The starting design is a 76-residue minibinder whose second and third helices lie against the C-terminal region of NrdI, the class Ib ribonucleoside-diphosphate reductase assembly flavoprotein of Treponema pectinovorum.

Target: MKIIYATAHGSTRKFLDKLAVTDALELKDGSEKVSEDFILFTPTTGNGLVPENVKTFLKDNHLHLKAVVGNCSSARHAKTFGFAADSISQEYKVPVLFKYEGEGSQSDVTIMKNLIAAW

Starting binder: MSEIERMERELDRFEEFLDRVAGPSEFAEAFRRMLRAVRRYFRENLGRGGVDFRAFRELLRALQQIKEFVEEEERQ

The two are predicted to dock like this:
């Protein structure tokens, strides 16, 4: 399963490094095209919104989206925790597999390895 | 009842739902995959390092969401 991700402050990249994912595609401006099914890792912006590069990317590539993983910054944001992932899930009818904070705990790493292996 | 026993009962209820799923679909397959992964995590971490309660509740939330997708699909 292909891993595609956006990151705001490098937290998602650090989490993927802990997962030993070596071939994930980082979204730049969102103009990238893919022809294979993927799981998307995305942060939530400060307003609880989907990042613009993610929004642009999914407009053309959502038919290959199978699931989303939500990241929240280490700052406390109880009201908007993982809202970008929830918004994507509702728009494109794909599950939110998991939500994690910051760079991910060891439990988050263990879980996410199992989920990726099963998906 | 202990927290572990509550978790086991929730997993049993999801397993019962899976037994009732009428046919193959992308959401039904996603539910099956998720349930297997969650049960594997629970089994591997029970009694030793302990189950991370916050992370496990997040997995149950995901199972519930996929169950709702299956149910919505079946109503159509």

Helix 2 covers target T110, I111, L115 and W119, while helix 3 follows the target's loop and strand from K93 to K99. All structures and outcomes here come from computed predictions, not measurements. Each mutant is built on and compared with the baseline, the best design so far. Mutated residues always belong to the binder, and their contact partners to the target.

## Mutant 1

Problem: A37 grazes target N114, L115 and A118, R61 hydrogen-bonds to V96's backbone, A62 touches L97, and I66 touches P95. What do A37E, R61Y, A62W and I66F do?

Solution: Predicted affinity falls sharply, and no reliable pose emerges. The added bulk may keep the surfaces from meeting.

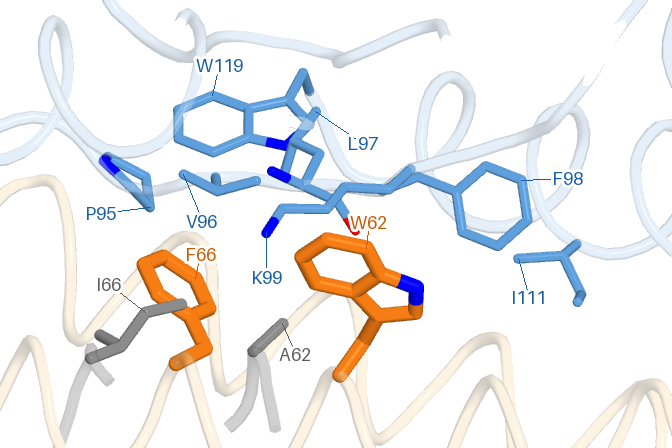
A62W and I66F near target P95, V96 and L97, with old side chains gray, new ones orange and target residues blue. These views use one predicted model apiece and draw its polar contacts as dashes; the text follows the consensus of the predictions, so the two can differ.

## Mutant 2

Problem: A37 lies close to target N114, L115 and A118, and F69 rests on K93 and V94. How does A37G with F69W fare?

Solution: It is predicted to bind better and becomes the baseline. W69's larger ring also reaches target P95. Glycine may let helix 2 settle closer, since binder R36 and R40 gain contacts. Either mutation could be responsible.

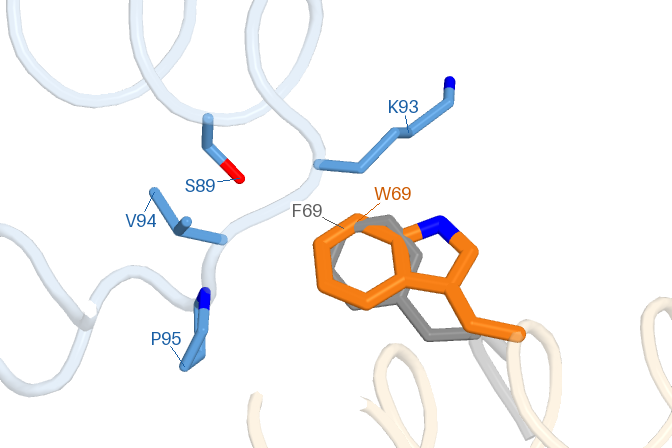
F69W beside target K93, V94 and P95.

## Mutant 3

Problem: A30 touches target P95, and Y41 covers T110, I111 and N114. E44 brushes N114, and A55 brushes F98 and I111. What follows from A30V, Y41V, E44D and A55Q?

Solution: The mutant is a poorer predicted binder. V30 and Q55 add packing, but V41 touches target I111 and L115, losing T110 and N114. Valine may be too short to replace the ring.

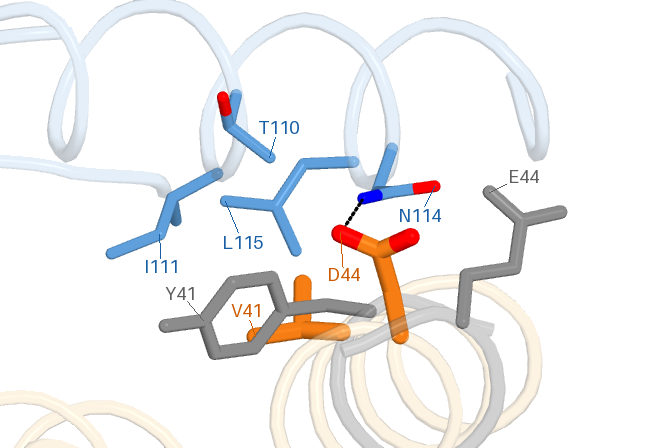
Y41V and E44D near target T110, I111 and N114.

## Mutant 4

Problem: A30 meets target P95, and R40 lies along N114 and A117. Do A30T and R40E matter?

Solution: The pair is predicted to be neutral. T30 adds target W119, while E40 only skims N114. The effects may be small or may cancel.

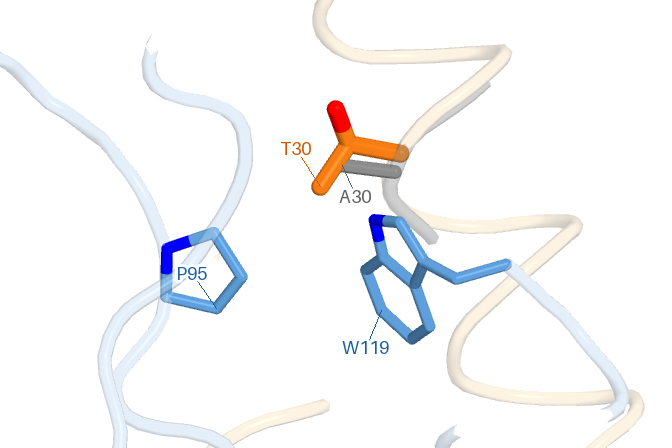
A30T with target P95 and W119.

## Mutant 5

Problem: R36 contacts target A118, and R40 contacts N114 and A117. What about R36L and R40K?

Solution: Predicted affinity holds steady. L36 still meets target A118, and K40 hydrogen-bonds to N114, suggesting that neither position needs arginine.

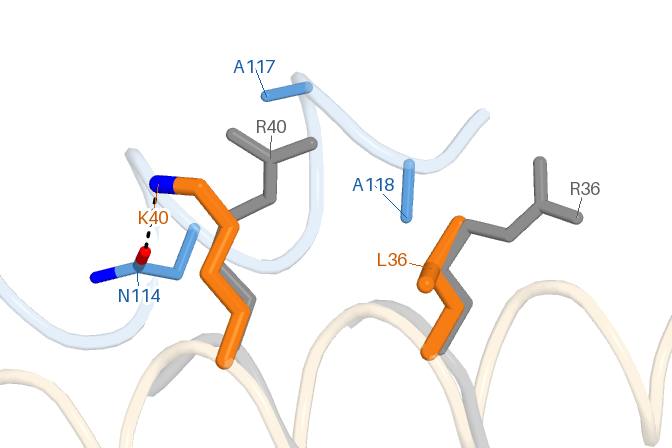
R36L and R40K near target N114, A117 and A118.

## Mutant 6

Problem: G37, R40 and Y41 face the target helix around N114, and L59 touches I111. How do G37F, R40L, Y41V and L59Y perform?

Solution: The mutant is predicted to bind far worse and cannot be placed with confidence. Rings at binder positions 37 and 59 may crowd the interface.

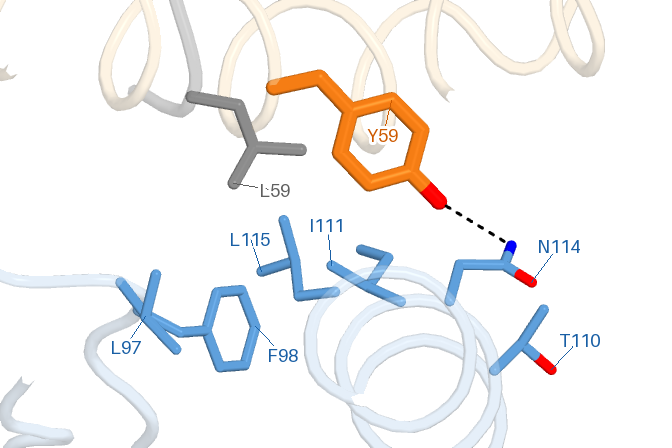
L59Y among target F98, I111 and L115.

## Mutant 7

Problem: E26 forms a salt bridge with target K66, and G37 grazes N114, L115 and A118. What happens with E26D and G37L?

Solution: Predicted affinity drops steeply. The shorter D26 loses the bridge, L37 presses on target L115 and A118, and the binder shifts. Leucine may act as a wedge, though the lost charge pair could also matter.

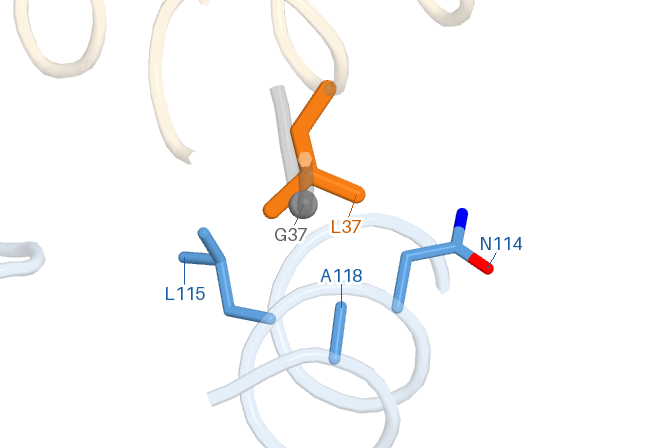
G37L facing target N114, L115 and A118.

## Mutant 8

Problem: R33 lies against target W119 and hydrogen-bonds to its backbone, while W69 covers K93, V94 and P95. What do R33N and W69E do?

Solution: Together they are predicted to be strongly deleterious. N33 keeps the packing without the hydrogen bond, and E69 has no lasting contact. Asparagine probably lacks the reach, and glutamate the broad nonpolar face.

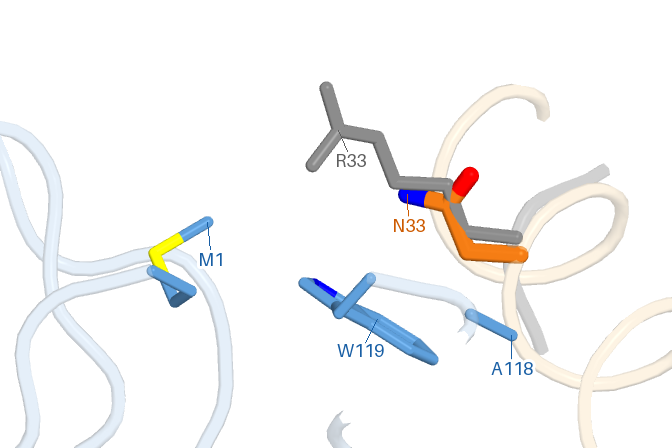
R33N near target A118 and W119.

## Mutant 9

Problem: Neither M7, in helix 1, nor E58, in helix 3, consistently touches the target in the baseline. Will M7A and E58Q change anything?

Solution: Predicted affinity rises, and both are carried forward. Q58 lies against target F98 and K99 and hydrogen-bonds to K99's backbone. It is the likelier contributor, perhaps because a neutral amide is easier to bury than a carboxylate, but it is not tested alone.

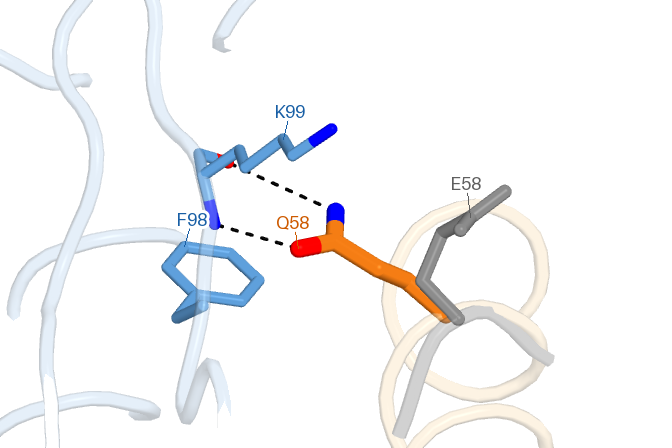
E58Q beside target F98 and K99.

## Mutant 10

Problem: V38 skims target L115, Y41 covers T110, I111 and N114, A55 meets F98, and L59 spans F98 and I111. How do V38A, Y41F, A55V and L59I fare?

Solution: This is a much poorer predicted binder. F41 keeps tyrosine's partners, but V55 switches to target I111 and I59 loses steady contact. Branching near the backbone may fit this hydrophobic patch badly.

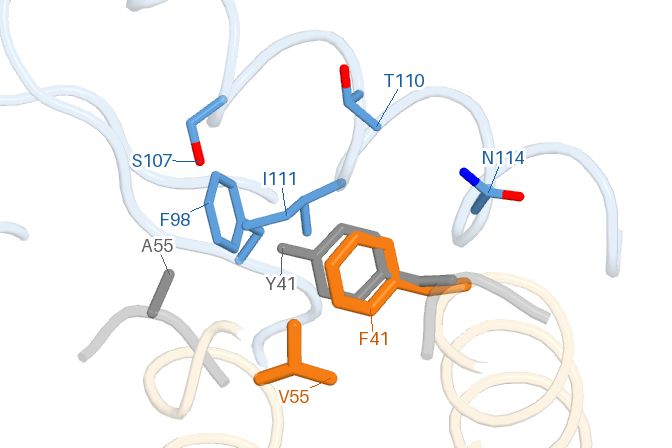
Y41F and A55V near target F98, T110 and I111.

## Mutant 11

Problem: R36 touches target A118 and hydrogen-bonds to its backbone, while E44 brushes N114. What follows from R36D and E44D?

Solution: Predicted binding is about the same. D36 only grazes target A118, and D44 stays near N114, so the arginine's bond appears dispensable.

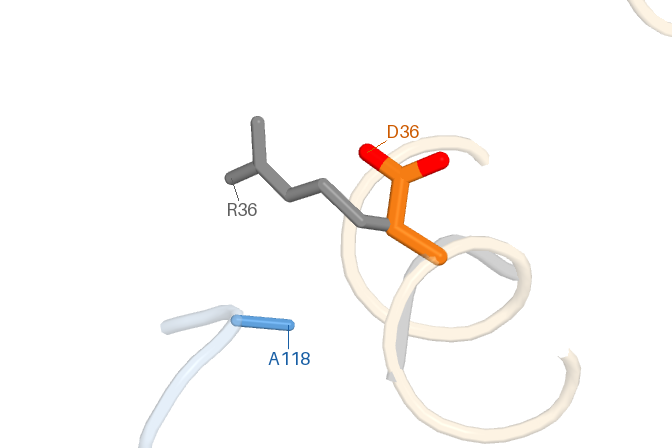
R36D beside target A118.

## Mutant 12

Problem: F14 has no stable target contact, F27 touches K93, M34 meets L97 and L115, and R40 hydrogen-bonds to N114. What about F14L, F27H, M34F and R40G?

Solution: The mutant is predicted to bind worse. H27 bonds to target K93's backbone, F34 keeps methionine's partners, and G40 loses the N114 bond. These contacts reveal no clear cause.

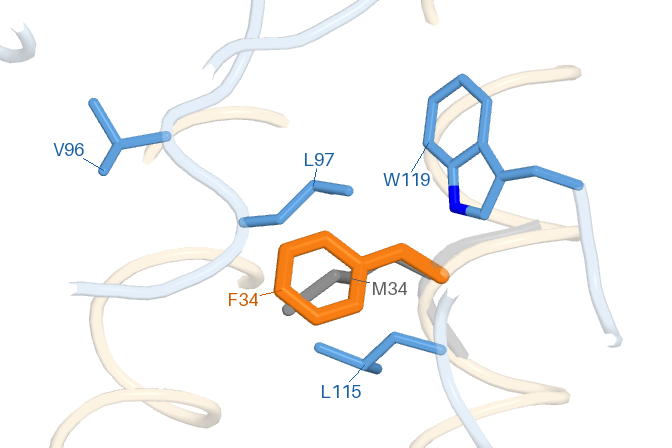
M34F among target L97, L115 and W119.

## Mutant 13

Problem: E15 has no steady target partner, M34 meets L97 and L115, R40 bonds to N114, and A62 grazes V96. What do E15Q, M34L, R40G and A62N do?

Solution: The set is predicted to be beneficial and joins the baseline. L34 and G40 touch only lightly, but N62 hydrogen-bonds to the backbone of target V96 and L97. Binder E44 and the Y41 backbone also bond to target N114. These bonds plausibly outweigh the lost contacts, though no mutation is isolated.

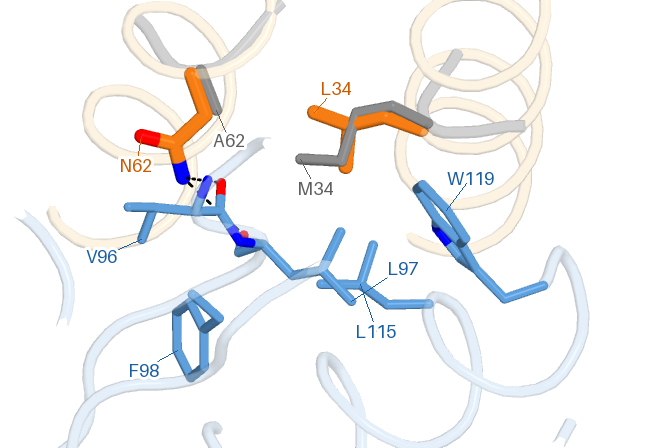
M34L and A62N near target V96, L97 and L115.

## Mutant 14

Problem: G40 skims target N114, Y41 and E44 hydrogen-bond to it, and Q58 bonds to K99's backbone. How do G40T, Y41V, E44N and Q58Y perform?

Solution: Predicted affinity falls a long way. T40, V41 and Y58 all make packing contacts, but those three hydrogen bonds vanish, as does contact with target T110. The remaining packing apparently cannot compensate.

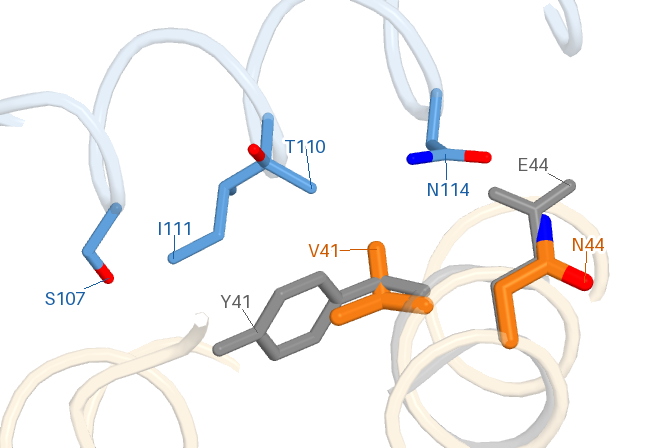
Y41V and E44N near target T110, I111 and N114.

## Mutant 15

Problem: V38 brushes target L115, Y41 covers T110, I111 and N114, A55 touches F98, and Q58 bonds to K99. What happens with V38L, Y41W, A55W and Q58Y?

Solution: The result is a far poorer predicted binder. W41 keeps tyrosine's contacts and W55 reaches target F81, but backbone bonds to target K99 and L97 disappear. Bulky rings may lift helix 3 out of bonding range.

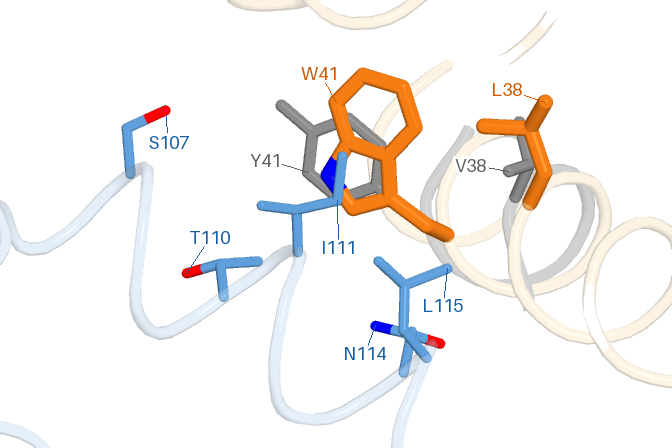
Y41W and V38L near target I111, N114 and L115.

## Mutant 16

Problem: E10 makes no lasting target contact, and R36 rests on A118. What is the effect of E10R and R36K?

Solution: They are predicted to be neutral. R10 gains no partner and K36 still meets target A118, so the interface probably changes little.

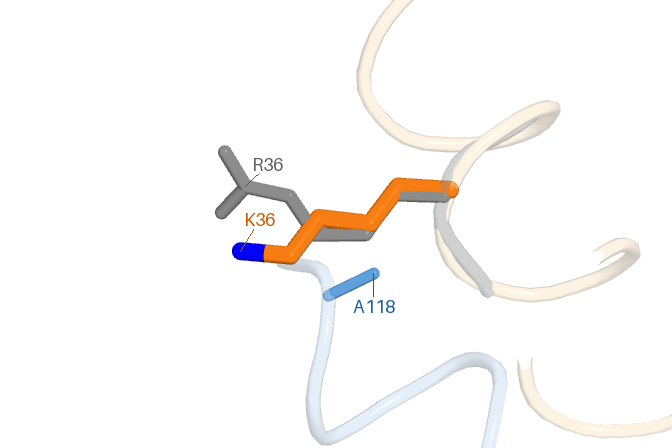
R36K beside target A118.

## Mutant 17

Problem: F27 touches target K93, while Y41 covers T110 and I111 and bonds through its backbone to N114. How do F27D and Y41L fare?

Solution: The mutant is predicted to bind much worse. D27 only grazes target K93 despite its opposite charge, and L41 loses T110 and the N114 bond. Both sites may prefer a broad ring.

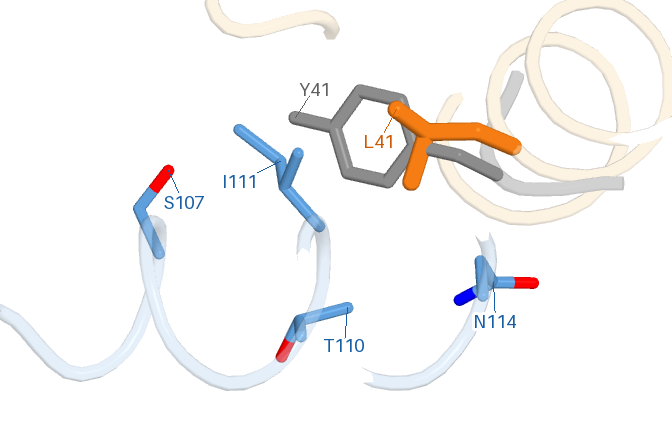
Y41L facing target T110, I111 and N114.

## Mutant 18

Problem: L59 spans target F98 and I111, and N62 bonds to the backbone of V96 and L97. What follows from L59D and N62P?

Solution: Predicted affinity plunges. D59 scarcely reaches its partners, and P62 touches target V96 without either bond. A charge likely suits this hydrophobic patch poorly, and proline may distort helix 3.

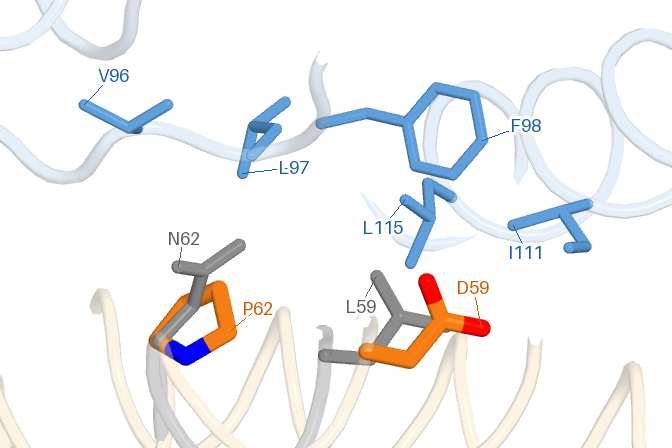
L59D and N62P near target V96, L97, F98 and I111.

## The best design and its lessons

Mutant 13 is the best design, predicted to bind far better than the start. It carries M7A, E15Q, M34L, A37G, R40G, E58Q, A62N and F69W.

Final binder: MSEIERAERELDRFQEFLDRVAGPSEFAEAFRRLLRGVRGYFRENLGRGGVDFRAFRQLLRNLQQIKEWVEEEERQ

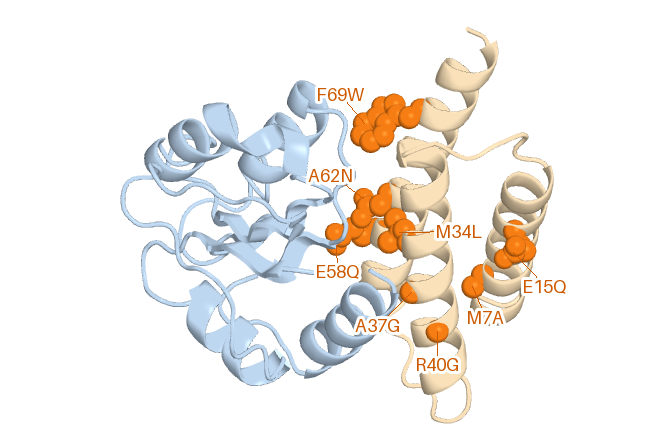
The final complex, with the target pale blue, the binder pale orange and side chains that differ from the start as orange spheres.

Because the mutations come in groups, preferences at single positions are inferences. On binder helix 3, the predictions favor amides at 58 and 62 that bond to the target backbone at K99, V96 and L97. They also favor leucine at 59 against target F98 and I111, a small residue at 55, and tryptophan at 69 over target K93 to P95.

On helix 2, they favor glycine at 37 and tyrosine at 41 across target T110, I111 and N114. They also favor keeping binder E26, F27 and R33 against target K66, K93 and W119, respectively. Binder positions 36 and 40 tolerate variety.

The predictions disfavor bulk at binder positions 37 and 55, acidic residues at 27, 59 and 69, and tryptophan or proline at 62. Extra packing appears to be a poor trade for hydrogen bonds to this target's backbone.